The target is isopenicillin N epimerase from Mesangiospermae.

Target sequence: MVVEMAEMLVKAWGTELGTPPEMCSSMAMVGMPACLGISGNSDALKLRTHLRVLFKVEVPIYYRAPLEGEVNPITGYARISHQVYNTVEDYYRFQDAIIKLL

Starting binder, a 92-residue minibinder: GHHMSMKEILDFFLEMLLLLMDDGNFELSEDEPELLLEMLRNPDDVSPKQEKRFDKLFDRVDKKIRKHHPKEAKKFEKHRRKWKKWKHKHHH

This is the structural model for those sequences.
Amino acid sequence: MVVEMAEMLVKAWGTELGTPPEMCSSMAMVGMPACLGISGNSDALKLRTHLRVLFKVEVPIYYRAPLEGEVNPITGYARISHQVYNTVEDYYRFQDAIIKLL
Amino acid sequence: GHHMSMKEILDFFLEMLLLLMDDGNFELSEDEPELLLEMLRNPDDVSPKQEKRFDKLFDRVDKKIRKHHPKEAKKFEKHRRKWKKWKHKHHH
Repeated sequence: MVVEMAEMLVKAWGTELGTPPEMCSSMAMVGMPACLGISGNSDALKLRTHLRVLFKVEVPIYYRAPLEGEVNPITGYARISHQVYNTVEDYYRFQDAIIKLL
Repeated sequence: GHHMSMKEILDFFLEMLLLLMDDGNFELSEDEPELLLEMLRNPDDVSPKQEKRFDKLFDRVDKKIRKHHPKEAKKFEKHRRKWKKWKHKHHH
């Protein structure tokens, strides 16, 4: 479930998984849409706070600094755990929350 | 003082809400998450009705911050004054 739903999310947002799909048995690193403007650790923490306070969506958000010369880098990742995200509705609630924050 | 943006005020306010909610000391009413989201989406176009509702929410959170997180009370009051300044700037 987690890999299939994570692939749905990255397809919807035009991003990529932060780990190969074969490594996504219990969790996935989902690339976040660029328009969220994640440019540092403080931005990642603010996004996590917004998701939790406004939508009751619990998800760790990680900043990744782009490498020199990287084209269209993904700078934010959500860590989606099957332990927390164990129904299809959990993923749609997360997706809806992100869309409302755009 | 200098003017703090509505977005900066809201970001701080949401952090204070998280502190209270993590301890189980506060819950938003059913319509308050939508109020905060509307204000976040249109921070330069906050209506008088939204201002009145946010004032009431700010007061409720202030009482809980002073009770449960007194170390944050001075910083919270500083942002309350910045909110008042924001309202004066946008009510002229």

All structures and outcomes here are computational predictions, judged at the binding interface rather than measured.

How does M21Q+P33K+R41K, spanning the binder's first two helices, compare with the starting design?

Result: It comes out ahead in the prediction and becomes the current lead. Q21 keeps methionine's contact with the target's V53 and adds a hydrogen bond to its backbone. K41 retains arginine's bond to the backbone of the target's K100, adds one to that of L102 and rests against L101. Position 33 only grazes the target's L54, before and after. The added bonds plausibly help, but no mutation is isolated.

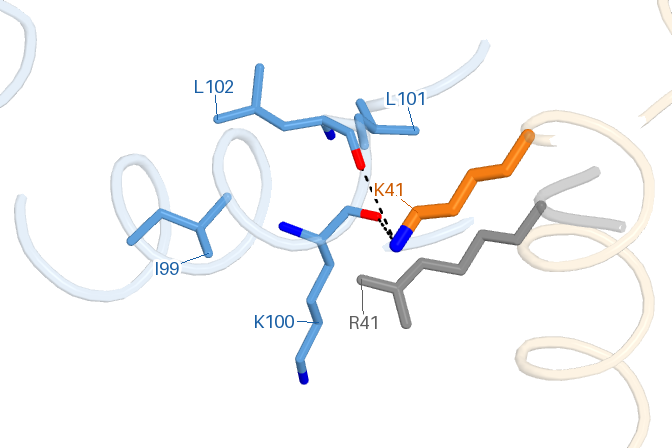
R41K beside the target's I99, K100, L101 and L102, with the old side chain gray, the new one orange and target residues blue. Each close-up shows one of several predicted models, with close polar atoms joined by dashes; the text goes by what most predictions agree on, which may be fewer bonds.

What happens with D22T+K41Q, in helices 1 and 2?

Result: This variant falls behind the current lead. T22 cannot form aspartate's salt bridge with the target's R52. Q41 still bonds to the target's K100 backbone but loses L101 and L102. Either loss of charge could be responsible.

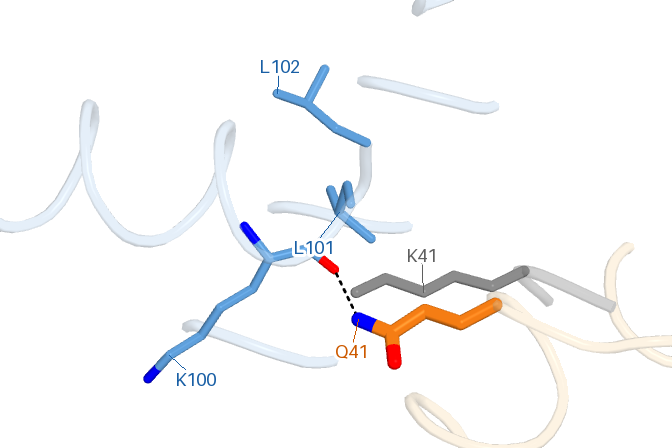
K41Q near the target's K100, L101 and L102.

How does D22W+L28Q fare, changing helix 1 and the loop after it?

Result: The prediction puts it behind. The binder adopts a different pose, with W22 leaving the target's R52 for G18, M29, Y62, R64 and Y77. Position 28 trades leucine's contact with the target's V53 for a faint one with M23. Removing a salt bridge and a hydrophobic contact together may unsettle the original arrangement.

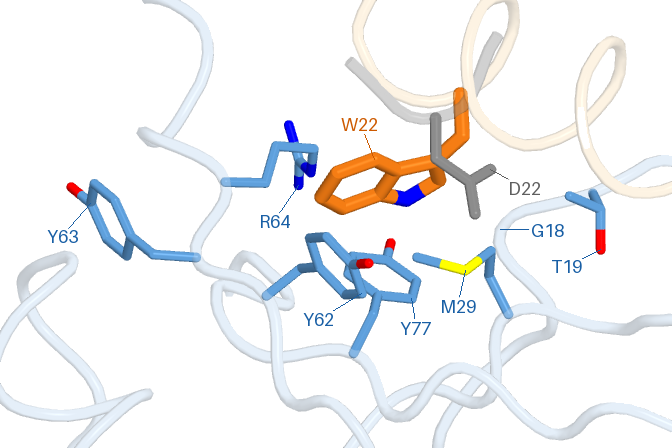
D22W among the target's G18, M29, Y62, R64 and Y77, with the old binder laid onto the new pose.

What about L17Q+D22N in helix 1, with E27D in the loop?

Result: It comes out behind. Q17 still meets the target's V53, but brings a polar group to a hydrophobic partner. N22 reduces the salt bridge with the target's R52 to a hydrogen bond, while D27 preserves the bridge to K56. The first two mutations are the likelier causes.

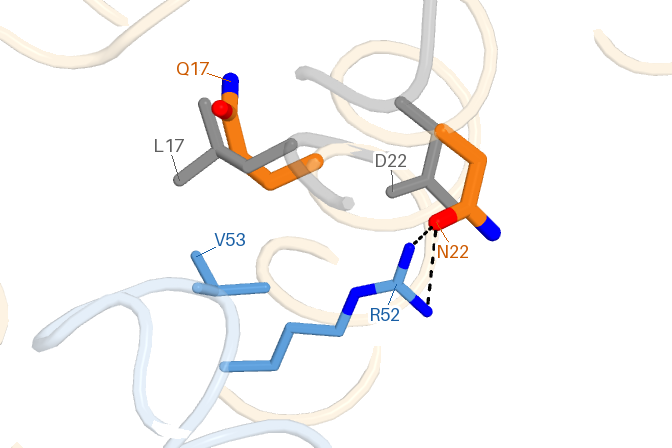
L17Q and D22N beside the target's R52 and V53.

What does E27W+K33I do, in the loop and helix 2?

Result: This variant lands far behind, and the prediction cannot place it reliably. Tryptophan lacks the charge that pairs E27 with the target's K56, whereas K33 has only a marginal contact with L54 to lose. That points to position 27, though its effect is not separated.

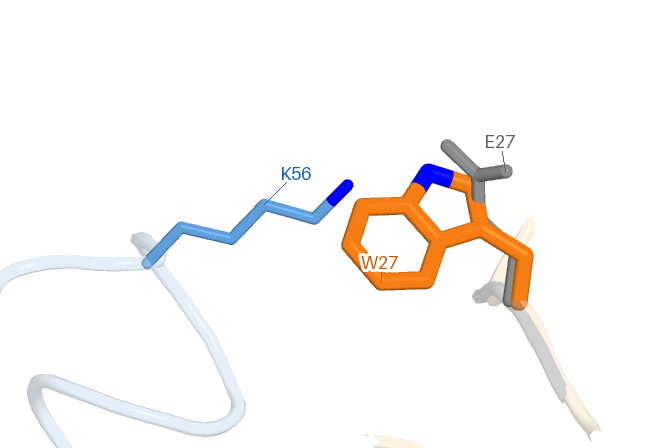
E27W near the target's K56, with the variant laid onto the earlier design's pose.

How does L18E, in helix 1, compare?

Result: It comes out ahead and is the new current lead. Glutamate keeps leucine's contacts with the target's T49, R52 and V53, while adding a hydrogen bond to T49 and a salt bridge with R52. Its carbon stem seems to supply the packing while its charged tip satisfies the polar neighbors.

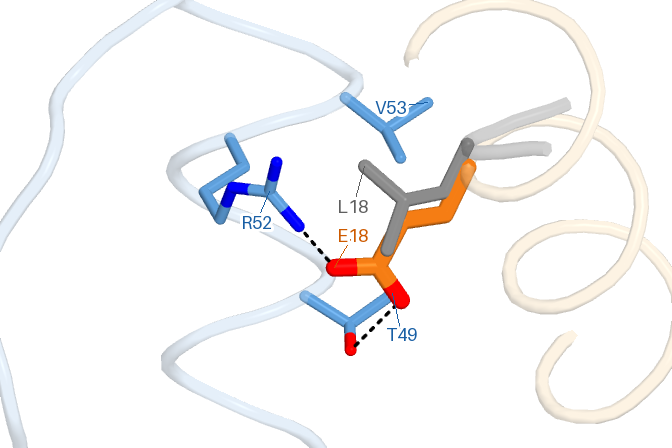
L18E beside the target's T49, R52 and V53.

What is the effect of E72H, in helix 4?

Result: The prediction is about level, and the mutation is not kept. Neither side chain makes lasting contact with the target, which probably explains the indifference.

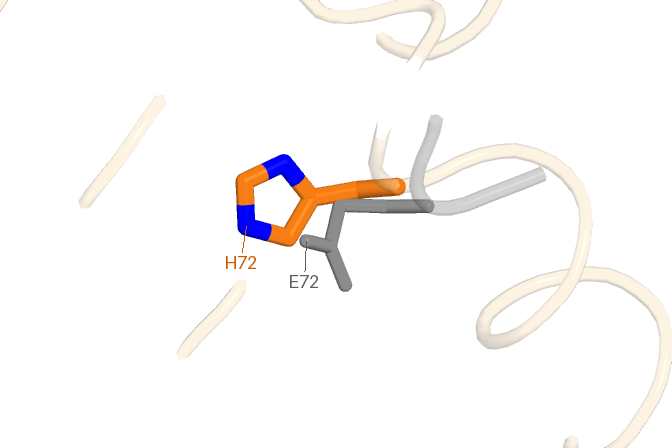
E72H, with no target residue close enough to be drawn.

How does E15A+E18D in helix 1 perform with K33R in helix 2?

Result: It trails the current lead. The shorter D18 keeps the salt bridge with the target's R52, but loses its packing there and the hydrogen bond to T49. The binder's D22 also loses R52, and its L40 loses H50. A15 gives up a faint contact with the target's T49, while R33 settles against L54. Reduced reach at position 18 is a plausible cause.

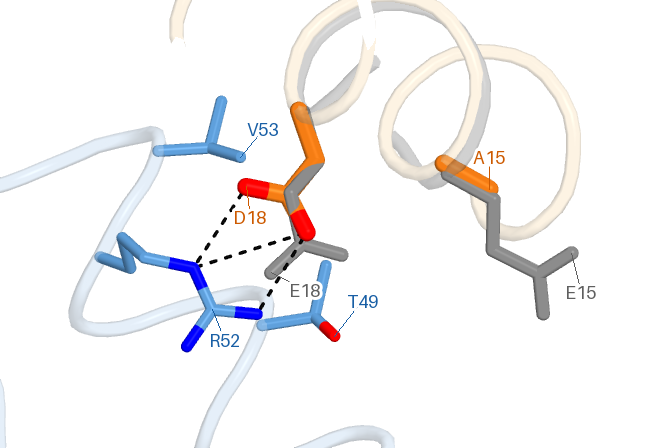
E18D and E15A near the target's T49, R52 and V53.

And E15F+E18D+L36I, across the same helices?

Result: This one comes out far behind. Again D18 lacks the bond to the target's T49, and the binder's D22 loses its bridge to R52. F15 only skims the target's T49, as glutamate does. I36 maintains contact with the target's L54, but neighboring L37 loses it. The repeated pattern suggests that glutamate's length matters, though the contacts do not clearly explain the larger drop.

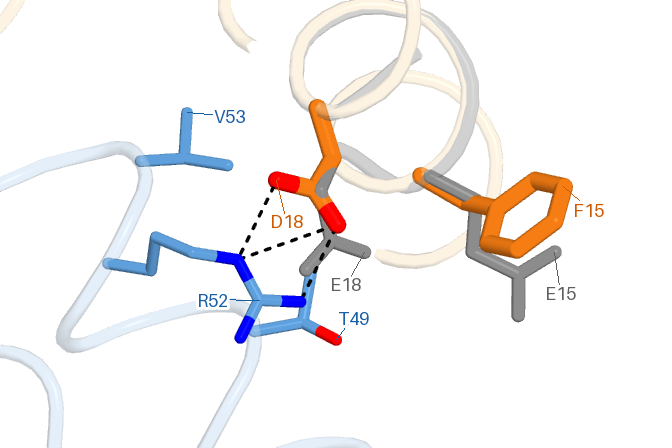
E18D and E15F near the target's T49, R52 and V53.

What does the loop mutation L28Y do on its own?

Result: The prediction places it far behind. Leucine rests against the target's V53; tyrosine contacts both V53 and L54 and hydrogen-bonds to their backbones. These gains do not explain the outcome. The larger ring may strain the loop, and added contacts evidently need not improve a design.

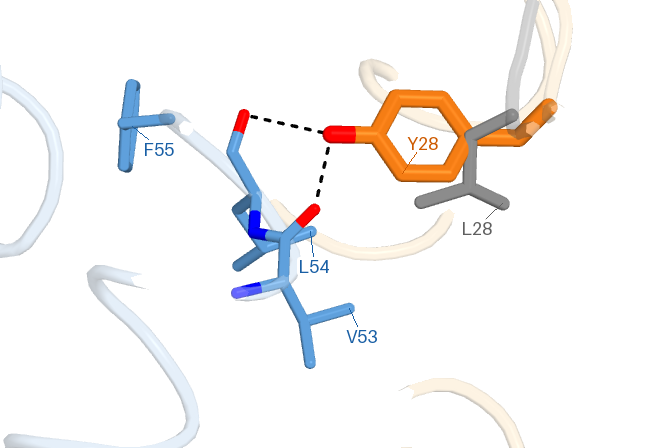
L28Y beside the target's V53, L54 and F55.

How does E15R+L36F, in helices 1 and 2, turn out?

Result: It finishes far behind. R15 has no lasting target contact, and F36 meets the target's L54 just as leucine does. Elsewhere, the binder's L14 gains the target's T49, but E18 loses both its bond and its packing there, and Q21 leaves V53. The charge reversal or the bulkier ring may shift helix 1.

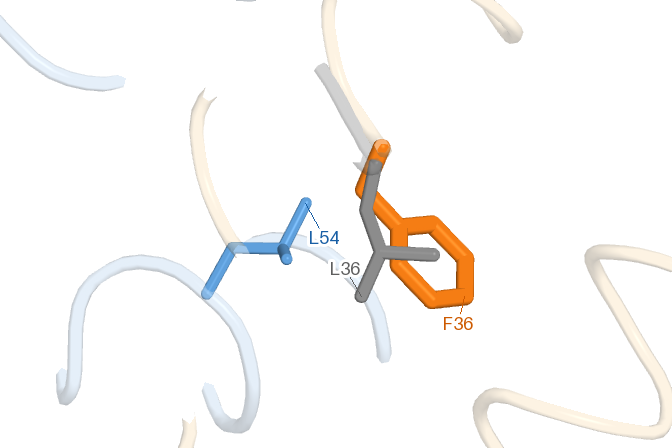
L36F next to the target's L54.

What about Q21F+L28I+L40F, in helix 1, the loop and helix 2?

Result: The variant comes out far behind. F21 keeps contact with the target's V53, but its side chain cannot hydrogen-bond, and I28 loses V53 altogether. F40 meets the target's H50 as leucine does. The binder's K33 now sits near the target's K56, a potentially repulsive pairing. The blame cannot be assigned to one mutation.

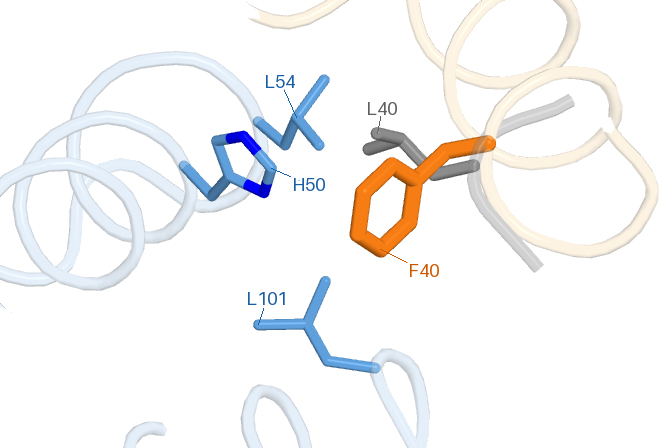
L40F near the target's H50, L54 and L101.

How does L14F+L17V, a turn apart in helix 1, compare?

Result: It comes out ahead and takes over as the current lead. F14 keeps leucine's partners, the target's H50, V53 and L54, and V17 stays against V53. The binder's L37 moves from the target's L54 to K100 and L101, while Q21 loosens from V53. A large ring beside a smaller neighbor may fit this mostly hydrophobic patch better, but neither mutation is tested alone.

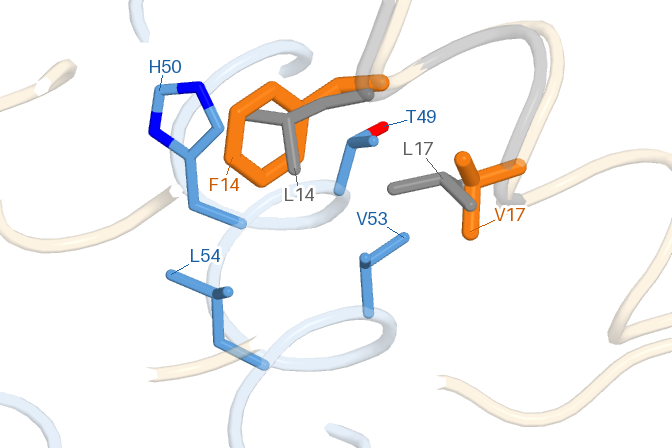
L14F and L17V beside the target's T49, H50, V53 and L54.

What happens with L28K in the loop and L37F+L40Y in helix 2?

Result: It falls far behind, with no dependable placement on the target. In the current lead, L37 fits against the target's F55, K100 and L101, L40 meets H50, and L28 grazes V53. The rings may crowd this surface, or the added charge may disturb the loop.

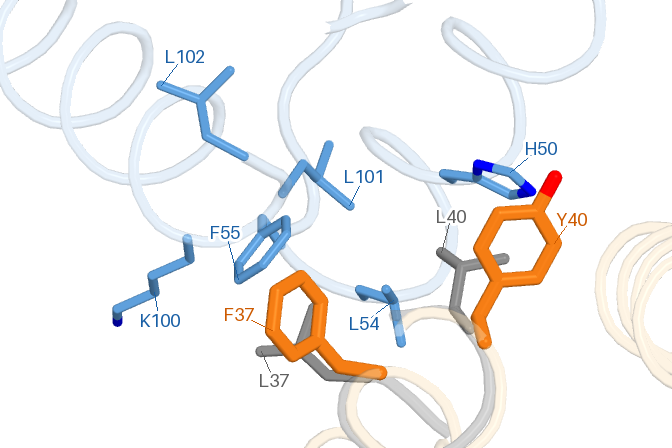
L37F and L40Y near the target's H50, F55, K100 and L101, with the variant laid onto the earlier design's pose.

How does V17A+L40I fare, in helices 1 and 2?

Result: It is roughly even in the prediction, so the current lead stays. A17 nearly loses the target's V53, I40 preserves the contact with H50, and the binder's F14 gains T49. Both positions appear to tolerate modest aliphatic changes, unless the effects cancel.

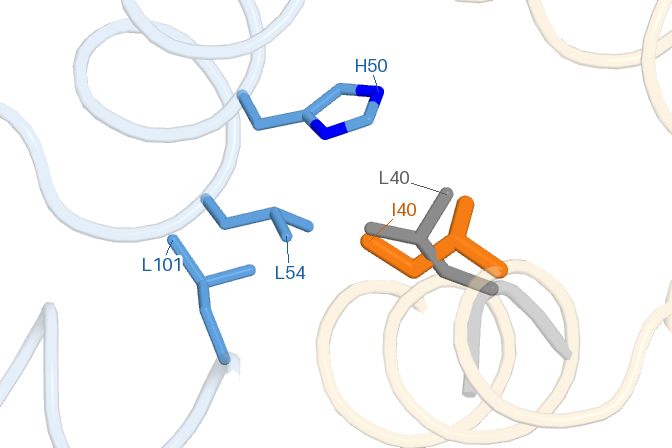
L40I near the target's H50, L54 and L101.

What is the effect of K41L alone, in helix 2?

Result: The variant ends up far behind, and its position on the target is uncertain. Lysine hydrogen-bonds to the backbone of the target's K100 and L102, which leucine's side chain cannot do. A long, positively charged donor therefore seems important, consistent with the earlier setback involving glutamine here.

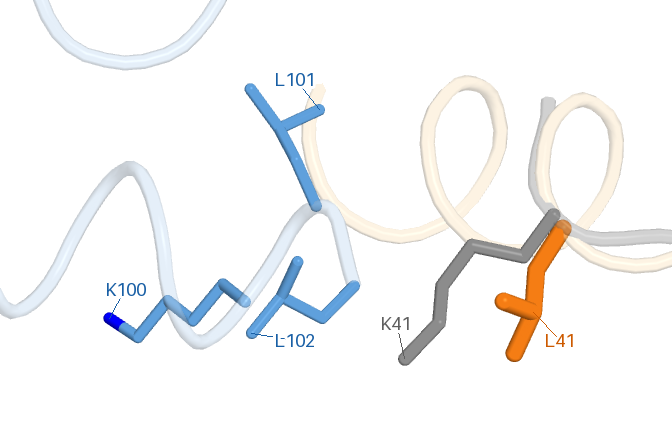
K41L near the target's K100, L101 and L102, with the variant laid onto the earlier design's pose.

How does Q21R+L28E, in helix 1 and the loop, perform?

Result: It comes out far behind. Where Q21 only brushes the target's R52 and V53, R21 bonds to the R52 backbone but approaches the positive K56, as does the binder's K33. E28, like leucine, merely skims the target's V53. The binder's E18, K33 and L37 lose contact with V53, L54 and L101, respectively. Repulsion and looser packing may outweigh the new bond.

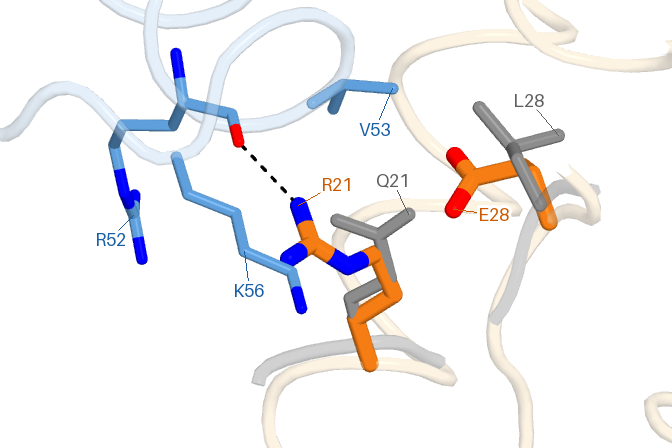
Q21R and L28E near the target's R52, V53 and K56.

What does F14V in helix 1 do alongside K33R+L40W in helix 2?

Result: The prediction leaves it behind. The smaller V14 keeps the target's H50 and V53 and gains T49, but loses L54. R33 stays on the target's L54 but nears K56, and W40 remains against H50. The binder's D11 gains a hydrogen bond to H50 and its E18 a salt bridge with R48, yet L37 loses L101 and K41 loses its backbone bonds. Tryptophan's bulk may displace helix 2, although the causes are not separated.

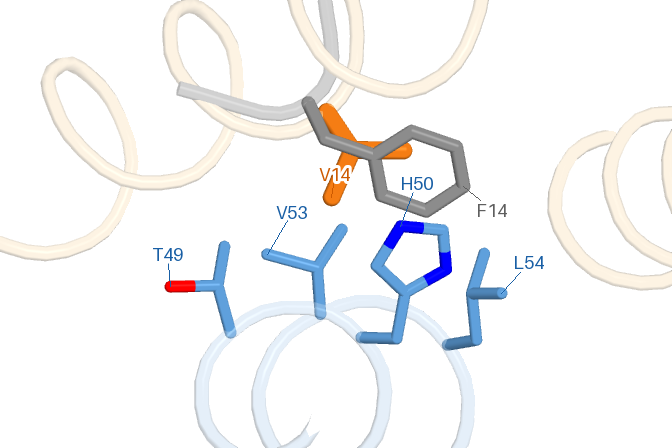
F14V beside the target's T49, H50, V53 and L54.

The best design carries L14F+L17V+L18E+M21Q+P33K+R41K. It comes out far ahead of the start, with a confidently predicted interface.

Final sequence: GHHMSMKEILDFFFEMVELLQDDGNFELSEDEKELLLEMLKNPDDVSPKQEKRFDKLFDRVDKKIRKHHPKEAKKFEKHRRKWKKWKHKHHH

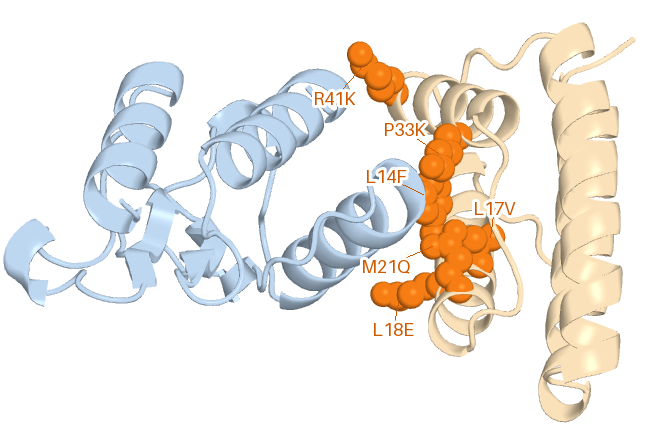
The whole final complex, with the target pale blue, the binder pale orange and side chains that differ from the start as orange spheres.

The predictions favor a hydrophobic center edged with complementary charges. The binder's F14 and a small aliphatic residue at 17 cover the target's H50, V53 and L54, supported by leucines at 36 and 40 (isoleucine appears tolerable at 40). Its L37 meets the target's F55, K100 and L101. Acids at binder positions 11, 18, 22 and 27 pair with the target's K46, R52 and K56, with glutamate at 18 also reaching T49. Lysine at 41 supplies hydrogen bonds to the target's backbone at K100 and L102.

The predictions disfavor tyrosine at binder position 28 and leucine at 41. Less directly, since these changes come in combinations, they argue against shortening E18, neutralizing D22 or E27, placing aromatic rings at 36, 37 or 40, and bringing positive charge close to the target's K56.